Antibody Fv designs against acidic phospholipase A2 PL-I

Target, acidic phospholipase A2 PL-I from Walterinnesia aegyptia: HLGQFNNMIKCTIPGSTPWWDFSDYGCYCGYGGSGTPVDQLDRCCQTHDNCYTEAQKFSGCSPYTRKYSYECSEGTLTCKSDNDECAAFVCNCDRSAAICFARAPYNSNNVDIDLEAHCQ

Starting Fv: VH: QVQLVQSGAEVKKPGSSVKVSCKASGYSFRRYDLSWVRQAPGQGLEWIGGIIQLFGLINYNAKFQGRVTITVDKSTTTAYMELSSLRSEDTAVYFCARIDRSDDIGKLDVWGQGTTVTVSS VL: DIQMTQSPSSLSASVGDRVTITCKASQSIDDNLAWYQQKPGKAPKFLIYADGSRASGVPDRFSGSGSGTDFTLTISSLQPEDFATYFCQQDDFVSITFGQGTKLEIK

A model of the two together, with the target as the first chain:
Amino acid sequence: HLGQFNNMIKCTIPGSTPWWDFSDYGCYCGYGGSGTPVDQLDRCCQTHDNCYTEAQKFSGCSPYTRKYSYECSEGTLTCKSDNDECAAFVCNCDRSAAICFARAPYNSNNVDIDLEAHCQ
Amino acid sequence: QVQLVQSGAEVKKPGSSVKVSCKASGYSFRRYDLSWVRQAPGQGLEWIGGIIQLFGLINYNAKFQGRVTITVDKSTTTAYMELSSLRSEDTAVYFCARIDRSDDIGKLDVWGQGTTVTVSS
Amino acid sequence: DIQMTQSPSSLSASVGDRVTITCKASQSIDDNLAWYQQKPGKAPKFLIYADGSRASGVPDRFSGSGSGTDFTLTISSLQPEDFATYFCQQDDFVSITFGQGTKLEIK
Repeated sequence: HLGQFNNMIKCTIPGSTPWWDFSDYGCYCGYGGSGTPVDQLDRCCQTHDNCYTEAQKFSGCSPYTRKYSYECSEGTLTCKSDNDECAAFVCNCDRSAAICFARAPYNSNNVDIDLEAHCQ
Repeated sequence: QVQLVQSGAEVKKPGSSVKVSCKASGYSFRRYDLSWVRQAPGQGLEWIGGIIQLFGLINYNAKFQGRVTITVDKSTTTAYMELSSLRSEDTAVYFCARIDRSDDIGKLDVWGQGTTVTVSS
Repeated sequence: DIQMTQSPSSLSASVGDRVTITCKASQSIDDNLAWYQQKPGKAPKFLIYADGSRASGVPDRFSGSGSGTDFTLTISSLQPEDFATYFCQQDDFVSITFGQGTKLEIK
């Protein structure tokens, strides 16, 4: 669920405050979800959004609320084998995004952009 | 100064709708989530719904299924909560509150003054 | 949905007493719990997290503890201004749930 995703990001980016850092970035990170992603980090968010859309195709699968089993050990994220199909899928959506965020440059110019001007 | 200022008290008839506004000022609006909470006379606090900035989501308490709509005007930093098909049980004080998640434990750290909505025939 | 159950519903105590209010979640919420104080006619005020981290200006007689499903707010020596209603609250990034409240009254 969303709280677990937040903690995954803290695992891959120690010292981050993910809700604070990623809630209003580019066209896809946080509010919004249209247009051409503005950079690599925004593409990470777009991919995660699309992954959640695919997760919702499983019967009774809510990616925002579905608890899954995962482990963070010394910056290494692992989705455990005791997840059902929905939980495993959502866990991997979140894991892939957390890894993607860690390697993408963070450009402060893309915080709080004008969505109407840039995300058409 | 961080502030949430709500619209004034309303008296409504059963079956009608109410729309309460919440004007935010003094902080970076998009960096904080926002929540609507109500309190009926002599009762506890009840979460209605809120805005989750990380995913651009508006989420609702299932209890209000189909009757509540939360919207945001980012240009005026104003949130709105509209509750339709009003019943006498909806008589309450309605609060908006800012959710601070910078500590990763969400807290409602700033509250509006409350808007009294009275539903009576 | 997560349910939050507070105990007791009301409590009478004297200035100087030590009081304990508990909050139980229907499923694990890790440490994601906050306590609020509400005085009549006022909006609630954030007090303290489950891990003991207090809001600015909250005196150290307020302490919070617990994780998982069982949480405790303790007031070590009641002052006249502490007579109020107290709520616990969970936030799982999806929904917010409050306990039903504990009214703390002067004896």

Residues were numbered sequentially along each chain, not by an antibody scheme. Binding was never measured; all structures and outcomes here were computed predictions.

The site included the target's neighboring tryptophans W19 and W20, a largely hydrophobic patch of L2, Y52 and Y64, and the acidic pair D24 and D112. The heavy chain supplied most of the starting interface, joined by light-chain CDR-L3. Each design was built on and compared with the template, the best sequence so far, which was initially the starting Fv.

1. Heavy-chain Y32->H and S102->W replaced two residues that lay against target W20. The design was less likely to bind, by the model, and the template stayed. No reliable complex emerged to show new contacts. A tryptophan may have crowded the space that serine occupied, or histidine may have covered target W20 less well than tyrosine.

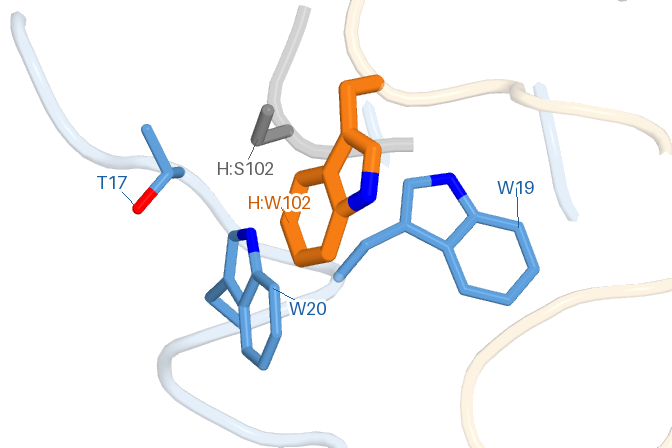
Heavy-chain S102->W beside target T17, W19 and W20, with the old side chain gray, the new one orange and target residues blue. Dashes in these pictures mark polar contacts in a single prediction; the discussion ignores those that don't recur across predictions.

2. Heavy-chain R31->Y, L54->D and G56->R came together. R31 had rested on target W20 and hydrogen-bonded to its backbone, L54 had met target W19 and S23, and G56 had grazed target Y31. A large predicted loss followed, and the substitutions were dropped. The Fv could not be placed with confidence. Losing the arginine's hydrogen bond was one plausible cause, and forcing a long side chain into a glycine position was another.

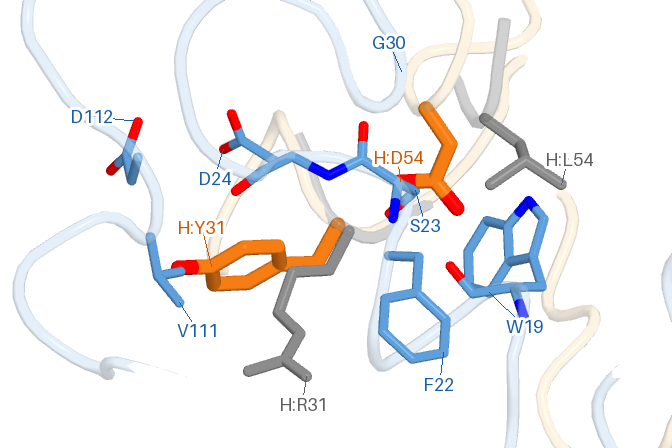
Heavy-chain L54->D and R31->Y, superposed on the template's pose, near target W19, S23, D24 and D112.

3. This design carried heavy-chain R30->Y, L54->G and F55->Y. R30 had formed salt bridges with target D24 and D112 and a hydrogen bond to the I113 backbone. L54 had touched target W19 and S23, and F55 target L2, Y52 and Y64. Predicted binding was about unchanged, so the template stood. Heavy-chain Y30 held no steady contact, G54 made a backbone hydrogen bond with target Y31, and Y55 lay against target L2, W19 and Y64. Heavy-chain D104 lost its hydrogen bond to target N6. Either the new contacts offset the losses, or the salt bridges mattered less than their appearance suggested.

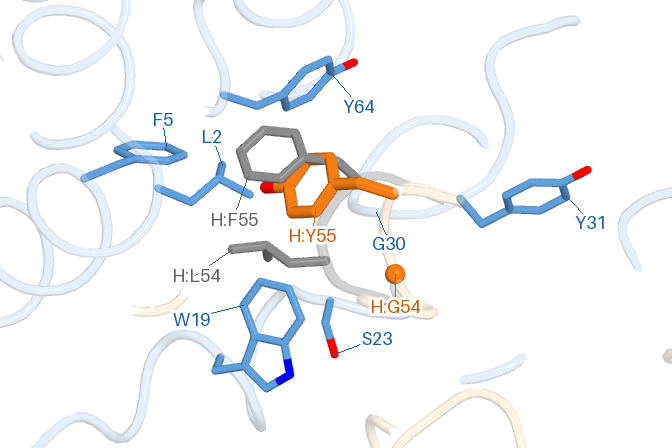
Heavy-chain F55->Y and L54->G among target L2, W19, S23, Y31 and Y64.

4. Heavy-chain R31->K, L54->I and R101->N altered the residues facing the target's tryptophans: R31 at W20, and L54 and R101 at W19. By the model, the design was much less likely to bind, and it was set aside. Its binding geometry was uncertain. Lysine kept the charge but lacked arginine's flat guanidinium group, which can both stack on a ring and donate hydrogen bonds. Removing that group at both positions may have hurt, though the branched isoleucine could not be excluded.

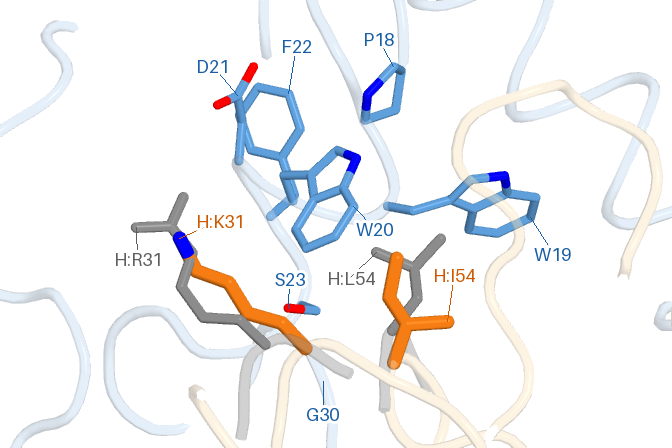
Heavy-chain L54->I and R31->K with target W19, W20, S23 and G30.

5. Heavy-chain Y32->I, D33->V and R101->W were combined with light-chain F93->Q. Y32 had contacted target W20, while R101 and, marginally, D33 had met target W19. F93 had nestled among target L2, G3, N6 and W19. The result was a large predicted loss, leaving the template in place. No dependable pose was found. Polar glutamine probably filled the phenylalanine's niche poorly, but so much changed around the tryptophans that no single cause could be assigned.

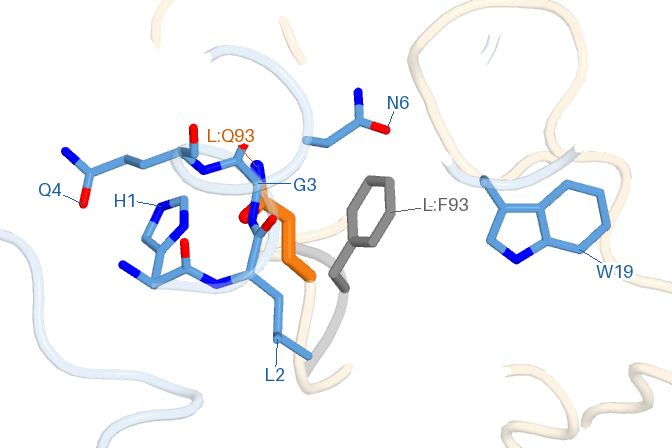
Light-chain F93->Q, superposed on the template's pose, near target L2, G3, N6 and W19.

6. Heavy-chain D33->Q accompanied light-chain D92->R and F93->L. D33 had brushed target W19, D92 had brushed target H1 and G3, and F93 had sat against target L2, G3, N6 and W19. This Fv was far less likely to bind, by the model, and was discarded. New contacts could not be read reliably. Hydrophobicity without a ring may have been insufficient at light-chain 93, although the charge reversal next door was also a candidate.

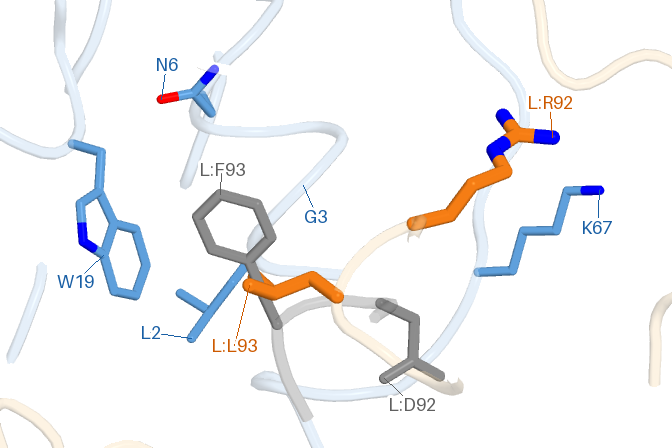
Light-chain F93->L and D92->R with target L2, G3, N6, W19 and K67.

7. Heavy-chain L54->K and K107->R changed one residue touching target W19 and S23 and another with no stable target contact. There was no clear predicted gain or loss, and the template was retained. K54 kept the contact with target S23 and formed a backbone hydrogen bond with target Y31, while R107 stayed out of the interface. Since glycine had made the same bond, position 54 seemed able to work through its main chain.

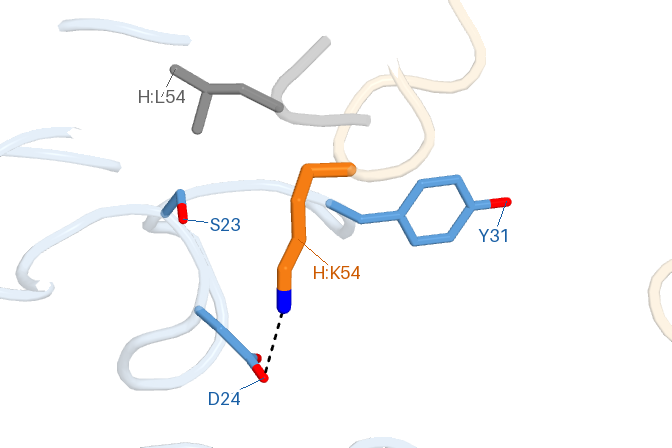
Heavy-chain L54->K near target S23, D24 and Y31, with the template superposed on the new pose.

8. Heavy-chain D33->L and L54->D replaced a marginal neighbor of target W19 and the leucine against target W19 and S23. The design was about as likely to bind as the template, by the model, and was not adopted. L33 now leaned on target W19, and D54 met target G30 and bonded backbone to backbone with Y31. Heavy-chain R30, R31 and I52 picked up target L115, D24 and L2, respectively, without evident benefit. The tolerance of aspartate here suggested that the loss in design 2 owed more to R31->Y or G56->R.

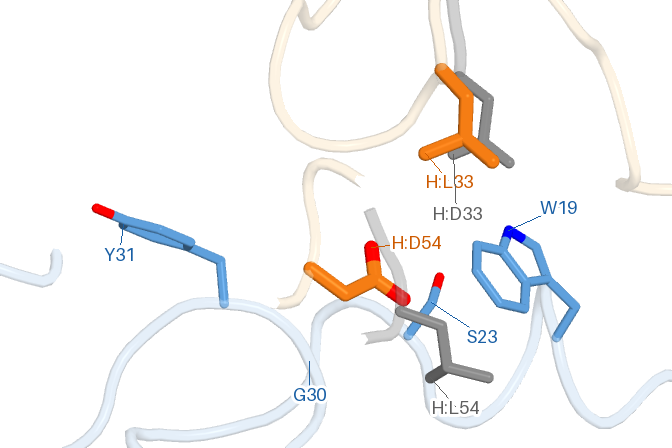
Heavy-chain L54->D and D33->L near target W19, S23, G30 and Y31, with the template superposed on the new pose.

9. Heavy-chain Y32->R, L57->P and S102->F were introduced together. Y32 and S102 had both touched target W20, and L57 had touched target Y64. A predicted loss kept the template as it was. The complex was too uncertain to interpret. As in design 1, the tyrosine was gone and position 102 had become bulky, so either change may have disturbed the fit around target W20. Proline might also have distorted CDR-H2.

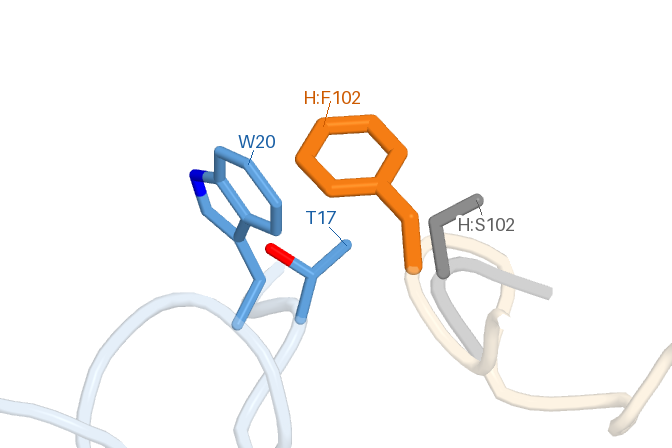
Heavy-chain S102->F beside target T17 and W20.

10. Heavy-chain L54->A and L57->F exchanged two CDR-H2 leucines, the first against target W19 and S23 and the second against target Y64. The predicted gain was large, and this design became the template. A54 fitted against target S23 and G30, while F57 covered both Y64 and T65 of the target. Heavy-chain R30, R31 and I52 gained target L115, D24 and L2, but those contacts had also appeared in design 8 without a gain. The broader ring at 57 was therefore a likelier explanation, perhaps with alanine letting the loop settle closer, though neither substitution was tested alone.

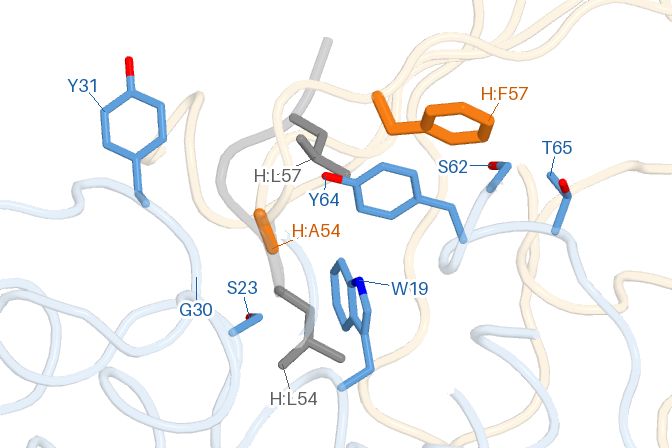
Heavy-chain L54->A and L57->F with target W19, S23, G30, Y64 and T65.

11. Heavy-chain S28->N, D100->N and D103->P came next. S28 had only skimmed target D24 and D112, D100 had skimmed target W19, and D103 had no persistent contact. By the model, the design was more likely to bind, and all three substitutions were carried forward. N28 hydrogen-bonded to target D112, N100 had no steady partner, and P103 just reached target T17. Heavy-chain R31 gained a salt bridge to target D24, and R30 added a backbone hydrogen bond to target Y31 and closer contact with D112. Heavy-chain I52, F55 and K74 lost target L2, Y52 and Y31, respectively. The new polar bonds may have helped, as may shedding two negative charges against an acidic target.

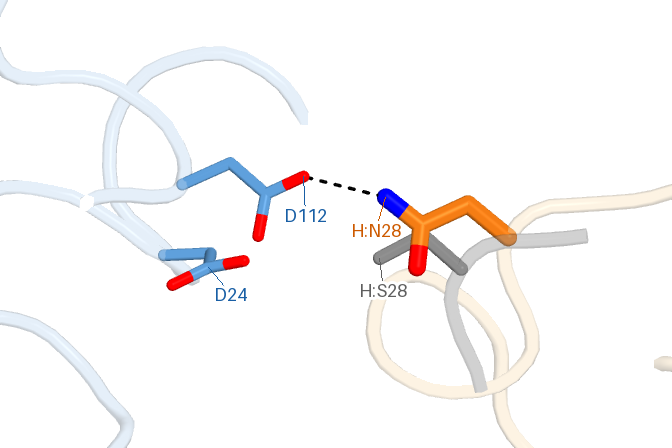
Heavy-chain S28->N beside target D24 and D112.

12. Heavy-chain R101->S, S102->N and D104->T all fell in CDR-H3. R101 had lain on target W19, S102 had met target W20, and D104 had formed a salt bridge with target K10. The set brought a large predicted loss and was not kept. No trustworthy pose remained. Serine was probably too short to replace arginine along the tryptophan, consistent with design 4, although the other two substitutions could have contributed.

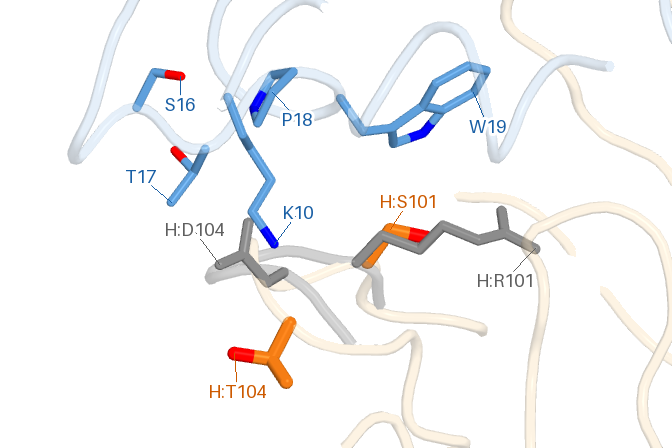
Heavy-chain D104->T and R101->S, superposed on the template's pose, near target K10, T17 and W19.

13. Heavy-chain R31->K, I52->Y and D104->N were tried together. R31 had engaged target W20 and bridged to D24, I52 had touched target W19, and D104 had paired with target K10. Binding became much less likely, by the model, and the template was unchanged. K31 only grazed target D24, and neither Y52 nor N104 of the heavy chain held a contact. Heavy-chain R30 lost contacts with target Y31 and D112, though F57 reached target L2. Lysine's failure to reproduce the arginine's contacts suggested that charge alone was insufficient at 31, but its share of the loss was not isolated.

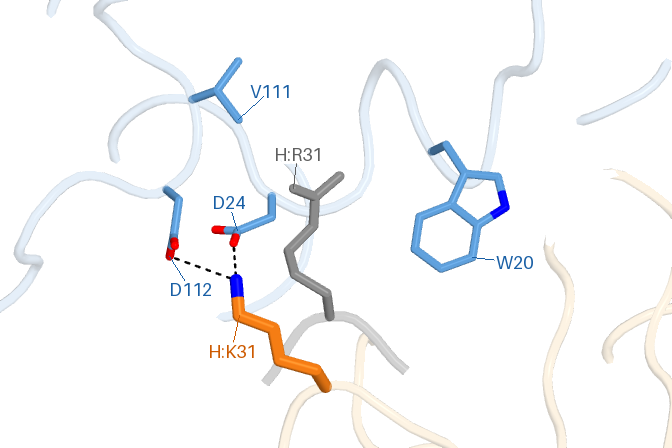
Heavy-chain R31->K with target W20, D24, V111 and D112.

14. Heavy-chain N28->S, I99->P, I105->K and K107->R were combined. N28 had hydrogen-bonded to target D112, and the other three had no steady target contact. The outcome was a predicted gain, making this the template. The restored S28 lightly touched target D24, and the new CDR-H3 residues stayed off the target. Heavy-chain Y32 gained target W19, I52 moved from target W19 to L2, and F55 recovered target Y52. The R30 backbone bond and R31 salt bridge acquired in design 11 disappeared. Contacts at the substituted positions did not explain the gain; a stiffer loop or added positive charge might have.

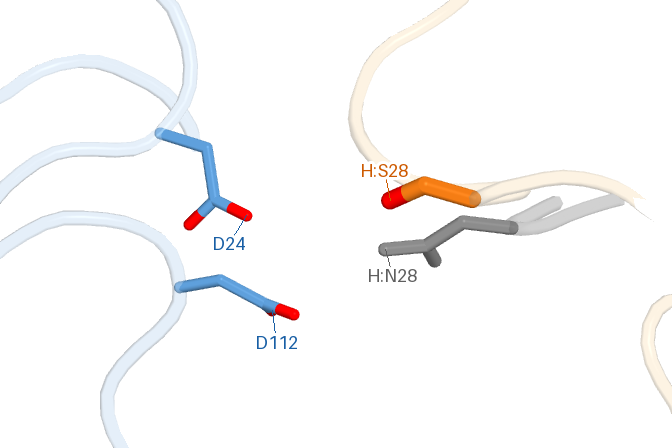
Heavy-chain N28->S beside target D24 and D112.

Design 14 was the best overall, with a confidently modelled interface and a large predicted gain over the start. It carried heavy-chain L54->A, L57->F, I99->P, D100->N, D103->P, I105->K and K107->R, with the light chain unchanged.

Final Fv: VH: QVQLVQSGAEVKKPGSSVKVSCKASGYSFRRYDLSWVRQAPGQGLEWIGGIIQAFGFINYNAKFQGRVTITVDKSTTTAYMELSSLRSEDTAVYFCARPNRSPDKGRLDVWGQGTTVTVSS VL: DIQMTQSPSSLSASVGDRVTITCKASQSIDDNLAWYQQKPGKAPKFLIYADGSRASGVPDRFSGSGSGTDFTLTISSLQPEDFATYFCQQDDFVSITFGQGTKLEIK

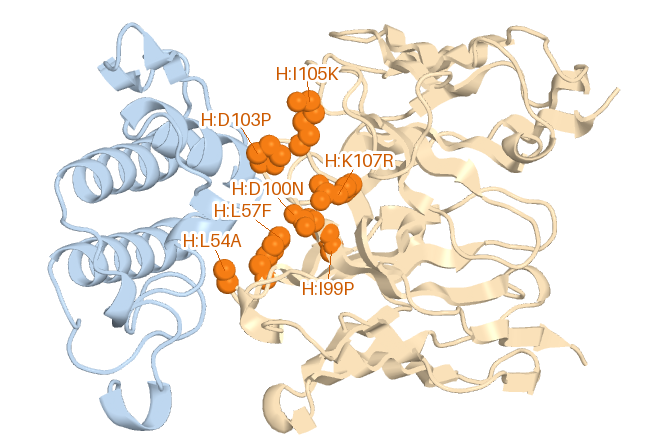
The whole final complex, with the target pale blue, the Fv pale orange and side chains that differ from the start as orange spheres.

The predictions favored aromatic cover of the target's hydrophobic surface: heavy-chain F55 against L2, Y52 and Y64, heavy-chain F57 against Y64 and T65, and light-chain F93 against L2, G3, N6 and W19. Heavy-chain 54 accepted varied side chains, and did best as a small alanine paired with F57. Around target W19 and W20, the favored heavy chain kept arginine at 31 and 101, tyrosine at 32 and a small serine at 102. Heavy-chain R30 paired with target D24 and D112, though one design replaced it without a net predicted loss. A less acidic CDR-H3 containing prolines was also favored, with D104 retained.

Changes to avoid, by the model, were replacing heavy-chain R31 (even with lysine), Y32 or R101, enlarging heavy-chain 102, and removing the ring at light-chain 93. Each of these came only in combination with other substitutions, so the warnings rested on recurring patterns rather than isolated effects.